# Substitutions in a minibinder against an HTH cro/C1-type protein

The target is an HTH cro/C1-type domain-containing protein from Cytophagales.

Target sequence, possibly one domain of the protein: MGDFIRKLRESKDMPLRKLAAELDIDQSTLSKYERGERLIKEELIPKLAVFFNVNEERLRISYMGDKILFSILNDQRAEEILEVAEEKLKYYKNLHAKQGNIF

Starting binder sequence: GVDALVLDVVGDVAEDFQDENPGMSVEEYKQLLKGSPVIEKVKEVAREAINSGDYNKPILAIKLQNMLKEELQEIVRSLQ

Modelled complex:
Amino acid sequence: MGDFIRKLRESKDMPLRKLAAELDIDQSTLSKYERGERLIKEELIPKLAVFFNVNEERLRISYMGDKILFSILNDQRAEEILEVAEEKLKYYKNLHAKQGNIF
Amino acid sequence: GVDALVLDVVGDVAEDFQDENPGMSVEEYKQLLKGSPVIEKVKEVAREAINSGDYNKPILAIKLQNMLKEELQEIVRSLQ
């Protein structure tokens, strides 16, 4: 998500300090968000969506992806954890679909 | 340096932790972390990562944050 926000800001030829002021945060905090060094605060997502005229739901999906990634990034088993999570998701979707077909 | 990097990360963790755990101030959470022996472990991890040449700043930053967050959760749990 942070790299996407950086590219949007740079496409407008906007300095970091202007976007930081728009978001009411420190430049150092925004810089960390854009570099992927800190999880973007969820409360900023509506402001970013309006400011850059982008779909808020897509930003929320990217945020949730970052939140999940950051929680496991330093685990040596991170790739296996993601594989198991994907398999479990497929299982739950298949179980949910069978229940929906009954109705 | 490493000392400055670690103190910066302590500040970030204290801020983010306080948002979800308003029972103490940001400064109080900072002081709990600074008083923990975890600070020396975190410095060593940072030093080893930088020296190994397998240094990716975003990955290292997240790793250090997770170490400090886990310690802060444990400290707070032990105070109850």

All structures here are computed, and every verdict on binding is a prediction drawn from a modeled interface rather than a measurement.

## Design 1: D8Q and D19V

The starting binder is the first parent sequence, meaning the best design so far. On its helix 1, Asp8 forms a salt bridge with target Lys32, and Asp19 with target Lys41. Together, D8Q and D19V are predicted to weaken binding greatly. Gln8 still rests against Lys32, while Val19 only grazes Lys41. Losing the charge pairing probably explains the drop, though the cost cannot be divided between the substitutions.

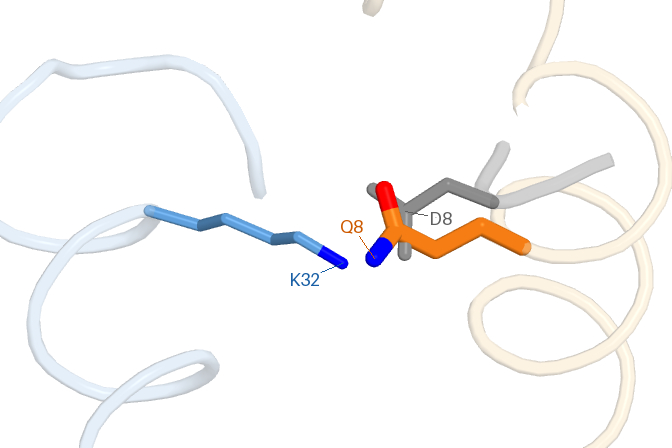
D8Q beside target Lys32, with the old side chain in gray, the new one in orange and the target in blue. Throughout, dashed lines are the polar contacts of just the one model drawn; the text follows the consensus of the predictions, so the two can differ.

## Design 2: K63S

Lys63, on binder helix 4, lies against target Asn74. K63S is predicted to strengthen binding, and this design becomes the parent sequence. Ser63 touches the same residue, so its contacts do not explain the gain. One possibility is that a long, positively charged side chain is unwelcome here.

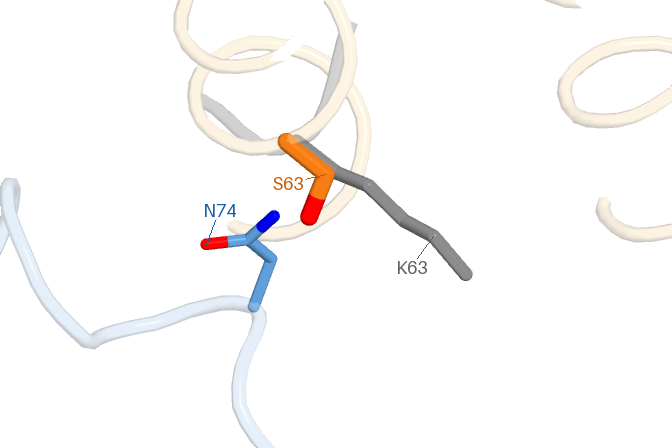
K63S next to target Asn74.

## Design 3: D16E

D16E lengthens a helix 1 side chain that forms a salt bridge with target Arg38. The design scores far below the parent sequence. Glu16 keeps the negative charge but merely brushes target Arg38 and Leu39. The extra methylene likely carries the carboxylate out of position: a salt bridge needs suitable geometry as well as opposite charges.

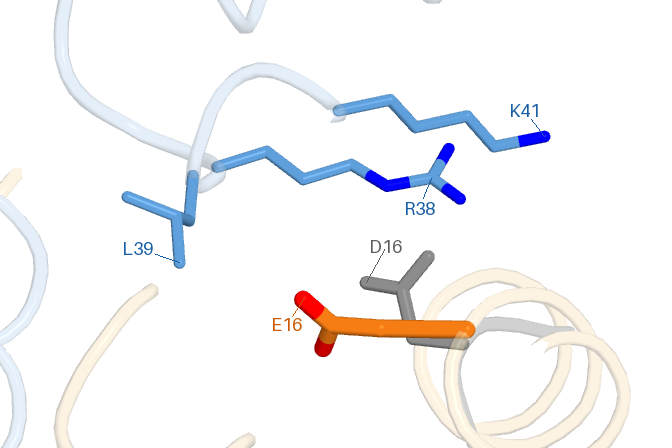
D16E with target Arg38, Leu39 and Lys41.

## Design 4: I62R

Binder Ile62, on helix 4, nestles against target Glu37, Phe70 and Leu73. I62R is predicted to diminish binding sharply. Arg62 still meets Phe70 and Leu73 and hydrogen-bonds to the backbone of target Gly36, but binder Ser63 and Asn66 lose their contacts with target Asn74. A long, charged side chain seems to fit this largely hydrophobic patch poorly and to unsettle its neighbors.

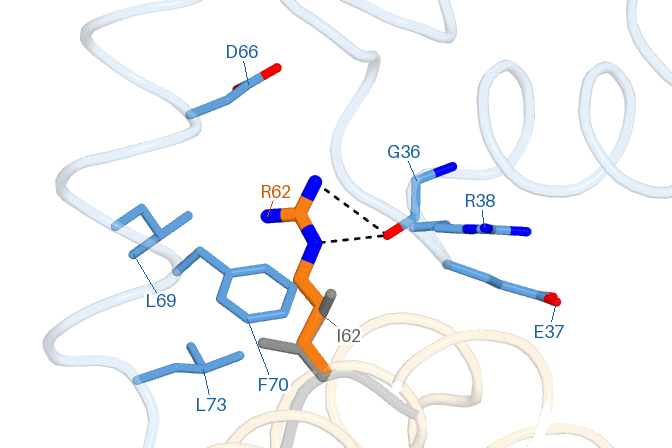
I62R among target residues including Gly36, Glu37, Phe70 and Leu73.

## Design 5: E15Y and A61K

Glu15 on binder helix 1 forms a salt bridge with target Arg38, and Ala61 on helix 4 touches target Glu37. With E15Y and A61K, the design ranks much lower. The model cannot place it on the target with confidence, so there are no new contacts to read. Removing the acid beside Arg38 could be responsible, as could adding a lysine, or both.

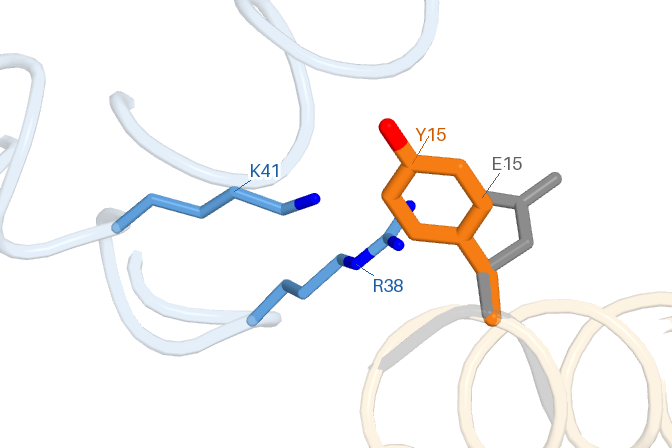
E15Y near target Arg38 and Lys41, with the variant laid onto the parent sequence's pose.

## Design 6: D12Y and D19E

On binder helix 1, Asp12 sits against target Lys32 and Arg38 and forms salt bridges with both, while Asp19 pairs with target Lys41. The combination of D12Y and D19E is predicted to weaken binding substantially. Tyr12 stays in contact with Lys32 and Arg38 but cannot balance their charge, whereas Glu19 preserves its salt bridge. That makes position 12 the likelier culprit, although neither substitution is tested alone.

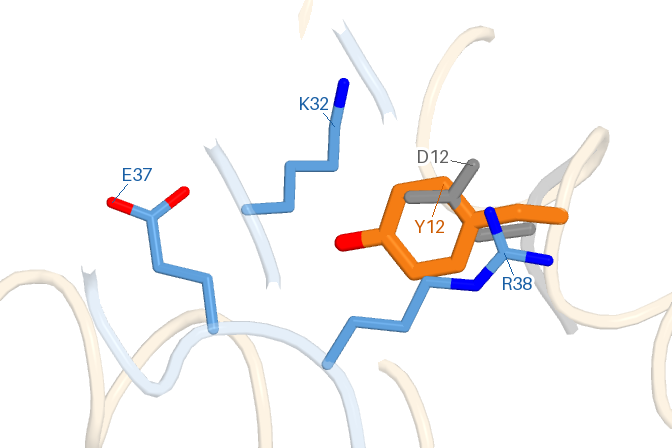
D12Y with target Lys32, Glu37 and Arg38.

## Design 7: A61L and S63M

A61L and S63M put larger hydrophobic side chains on binder helix 4, where Ala61 touches target Glu37 and Ser63 touches target Asn74. The pair is predicted to boost binding, and both substitutions pass into the new parent sequence.

Leu61 remains against Glu37. Met63 reaches target Leu73 as well as Asn74, and its backbone hydrogen-bonds to Asn74. Nearby, binder Ile62 now contacts target Arg38, and binder Asn66 settles against Asn74. Binder Ile59 leaves Leu73, while binder Lys57 leaves Glu37 and no longer sits near the like charge of target Arg35. Closer packing and less repulsion may both help, but the gain belongs to the pair.

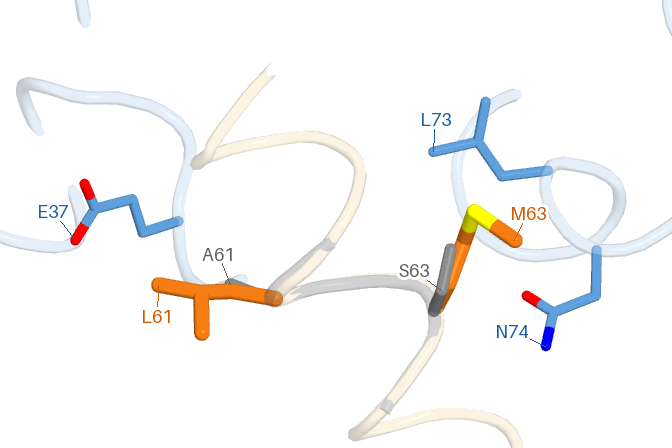
A61L and S63M with target Glu37, Leu73 and Asn74.

## Design 8: M63K

M63K restores the starting residue in place of binder Met63, which contacts target Leu73 and Asn74. This design scores well below the parent sequence. Lys63 touches only Asn74 and lacks the backbone hydrogen bond. Binder Ile62 also loses target Arg38, and binder Asn66 no longer packs against Asn74. Lysine is about as long as methionine, so its charged tip is the likely problem beside the hydrophobic Leu73.

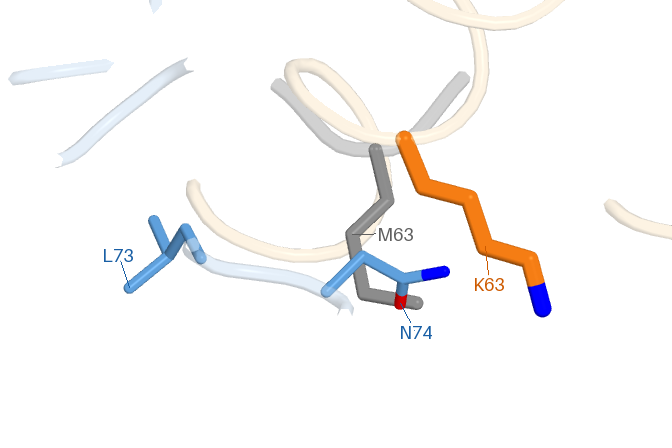
M63K beside target Leu73 and Asn74.

## Design 9: D16S

In the current parent sequence, Asp16 forms salt bridges with both target Arg38 and target Lys41. A large drop in binding is predicted for D16S. Ser16 hydrogen-bonds to Arg38 and has no link to Lys41. A short, neutral hydroxyl is apparently a poor substitute for a carboxylate shared by positive neighbors.

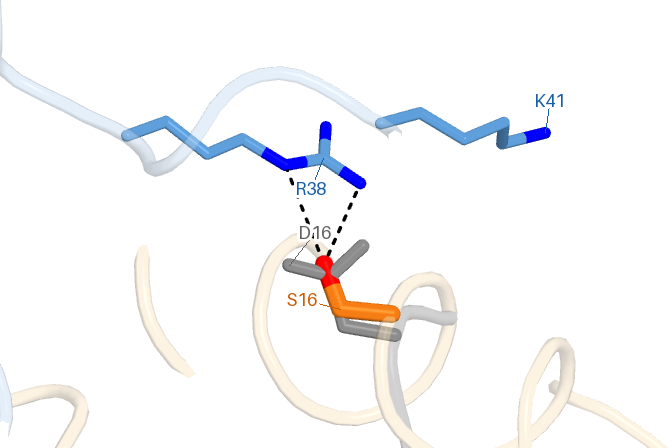
D16S with target Arg38 and Lys41.

## Design 10: D12E and N66P

Binder Asp12 bridges target Lys32 and Arg38. On helix 4, binder Asn66 hydrogen-bonds to the backbone of target Phe70 and to target Asn74, which it also lies against. D12E with N66P ranks far lower than the parent sequence, and no reliable bound arrangement emerges. Proline lacks asparagine's side-chain amide and tends to distort helices, while glutamate may misplace the charge at position 12. This design cannot separate those effects.

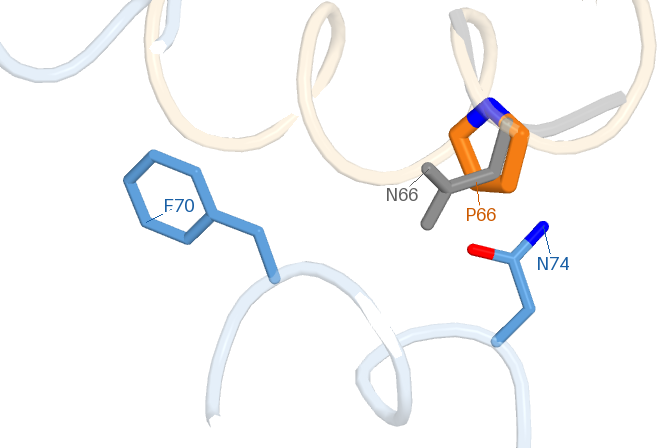
N66P near target Phe70 and Asn74, with the variant superimposed on the parent sequence's pose.

## Design 11: D16N

D16N keeps the shape of binder Asp16, the partner of target Arg38 and Lys41, while removing its charge. It is predicted to diminish binding, though less severely than D16S. Asn16 hydrogen-bonds to Arg38, and the salt bridges are gone. Taken with the serine and glutamate results, this suggests that position 16 depends on both the charge and the reach of aspartate.

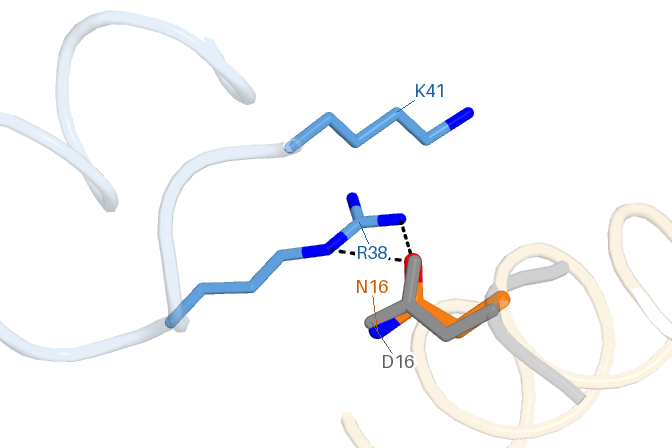
D16N alongside target Arg38 and Lys41.

## Design 12: D19M and P58A

Binder Asp19 pairs with target Lys41, and Pro58 on binder helix 4 rests on target Glu37. With D19M and P58A, the design scores far below the parent sequence. Met19 makes only glancing contact with target Lys41 and Glu43. Ala58 still touches Glu37, but helix 4 appears to shift. Binder Ile59 regains target Leu73, binder Ile62 loses target Arg38, and binder Met63 loses both Leu73 and its backbone hydrogen bond to target Asn74. The missing salt bridge and the altered packing are both plausible causes.

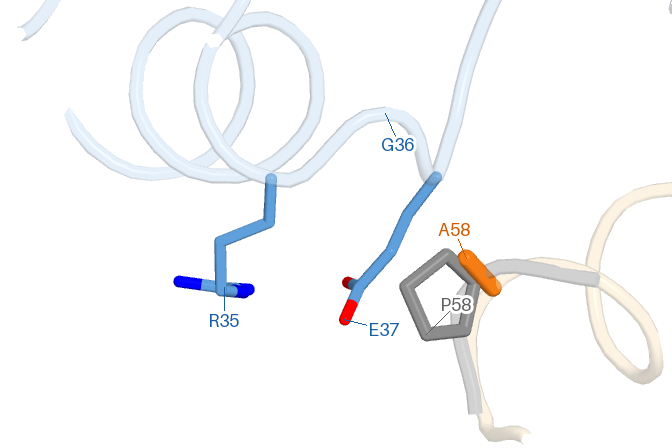
P58A with target Arg35, Gly36 and Glu37.

## Design 13: D8N and E15L

D8N and E15L replace helix 1 acids that form salt bridges with target Lys32 and Arg38, respectively. They are predicted to weaken binding by a wide margin. Asn8 keeps a hydrogen bond to Lys32, and Leu15 hardly reaches Arg38. As in design 1, stripping negative charge from this helix looks costly, though each position's share is unknown.

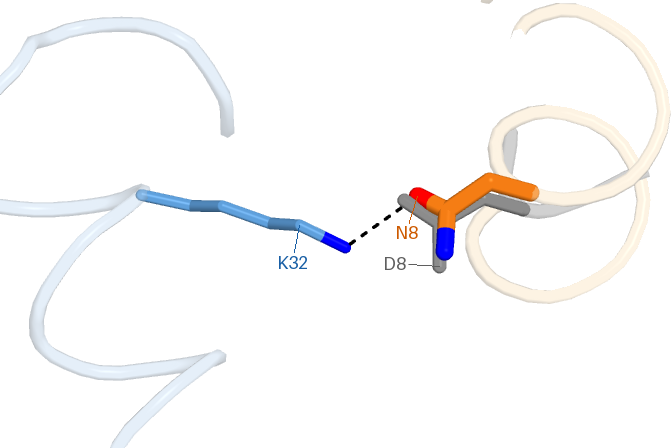
D8N next to target Lys32.

## Design 14: D12E

Here D12E is made alone, lengthening the binder acid that bridges target Lys32 and Arg38. The design ranks much lower than the parent sequence. Glu12 still lies against both residues but forms a salt bridge only with Lys32. Aspartate's shorter side chain probably holds the carboxylate where both can reach it. The substitution could therefore account for a large drop in design 10 even without N66P.

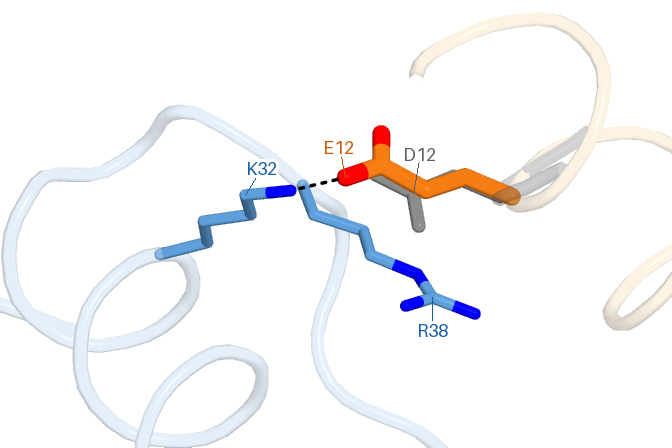
D12E with target Lys32 and Arg38.

## Design 15: D12P

D12P puts proline into binder helix 1 in place of the aspartate paired with target Lys32 and Arg38. It is predicted to diminish binding greatly, and the modeled complex is too uncertain to interpret. Proline carries no charge and cannot donate a backbone hydrogen bond, so it probably forfeits the salt bridges and may also bend the helix.

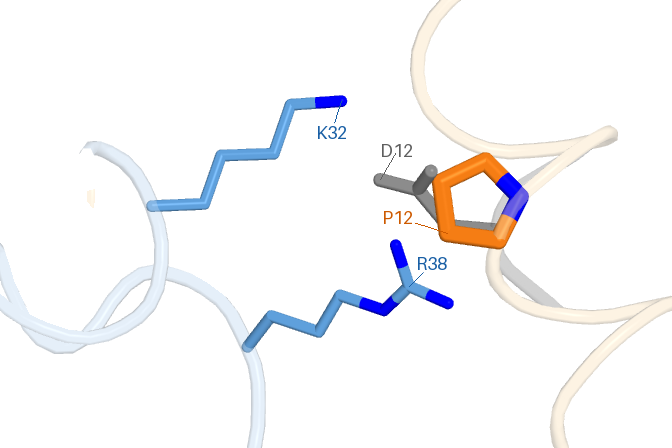
D12P near target Lys32 and Arg38, with the variant overlaid on the parent sequence's pose.

## Design 16: M63R

Binder Met63 lies against target Leu73 and Asn74, with a backbone hydrogen bond to the latter. M63R scores far below the parent sequence. Arg63 retains only the packing against Asn74, and binder Ile62 loses target Arg38. The resemblance to M63K supports the inference that this site disfavors a long, positive side chain, which would also explain why serine improves on lysine.

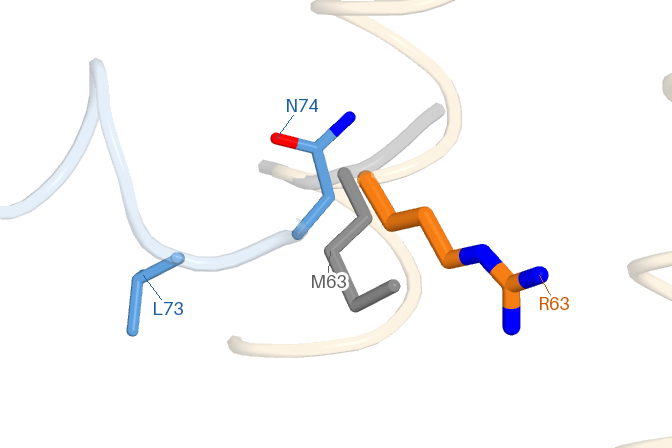
M63R beside target Leu73 and Asn74.

## The best design

Design 7 is the best overall. It differs from the start by A61L and K63M, the latter reached by way of serine. It ranks far higher than the starting binder, and its interface is modeled with confidence.

Final binder sequence: GVDALVLDVVGDVAEDFQDENPGMSVEEYKQLLKGSPVIEKVKEVAREAINSGDYNKPILLIMLQNMLKEELQEIVRSLQ

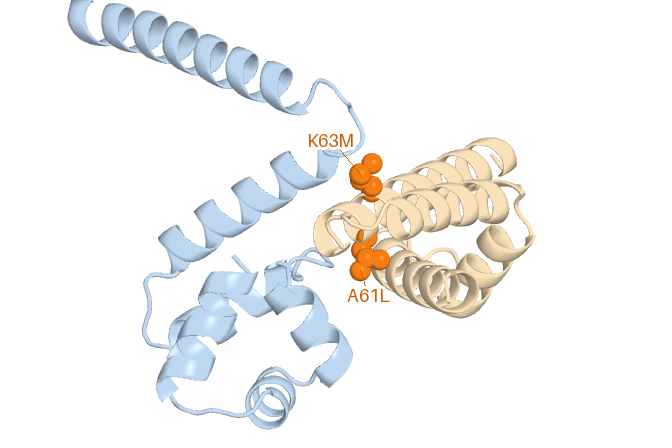
The final complex, with the target in pale blue, the binder in pale orange and the side chains that differ from the start as orange spheres.

## What this target wants from a binder

The predictions favor an acidic face on binder helix 1, set against target Lys32, Arg38 and Lys41. The clearest preferences are for aspartate at binder positions 12 and 16, where even glutamate is predicted to weaken binding greatly. Binder Asp8, Glu15 and Asp19 complete the salt-bridge network and appear worth keeping, although they are only ever changed alongside another residue.

On binder helix 4, the predictions favor uncharged side chains that pack closely. Ile62 covers target Glu37, Arg38, Phe70 and Leu73, and Met63 meets target Leu73 and Asn74. Binder Pro58 and Leu61 rest on Glu37, though neither one's contribution is isolated. The amides of binder Gln65 and Asn66 supply hydrogen bonds, Gln65 to the Glu37 backbone and Asn66 to the Phe70 backbone and Asn74.

The predictions argue against neutralizing the helix 1 acids, lengthening binder Asp12 or Asp16, and placing arginine at position 62 or either lysine or arginine at position 63. Proline also looks risky within the contact helices, with direct evidence at position 12 and only shared evidence at position 66.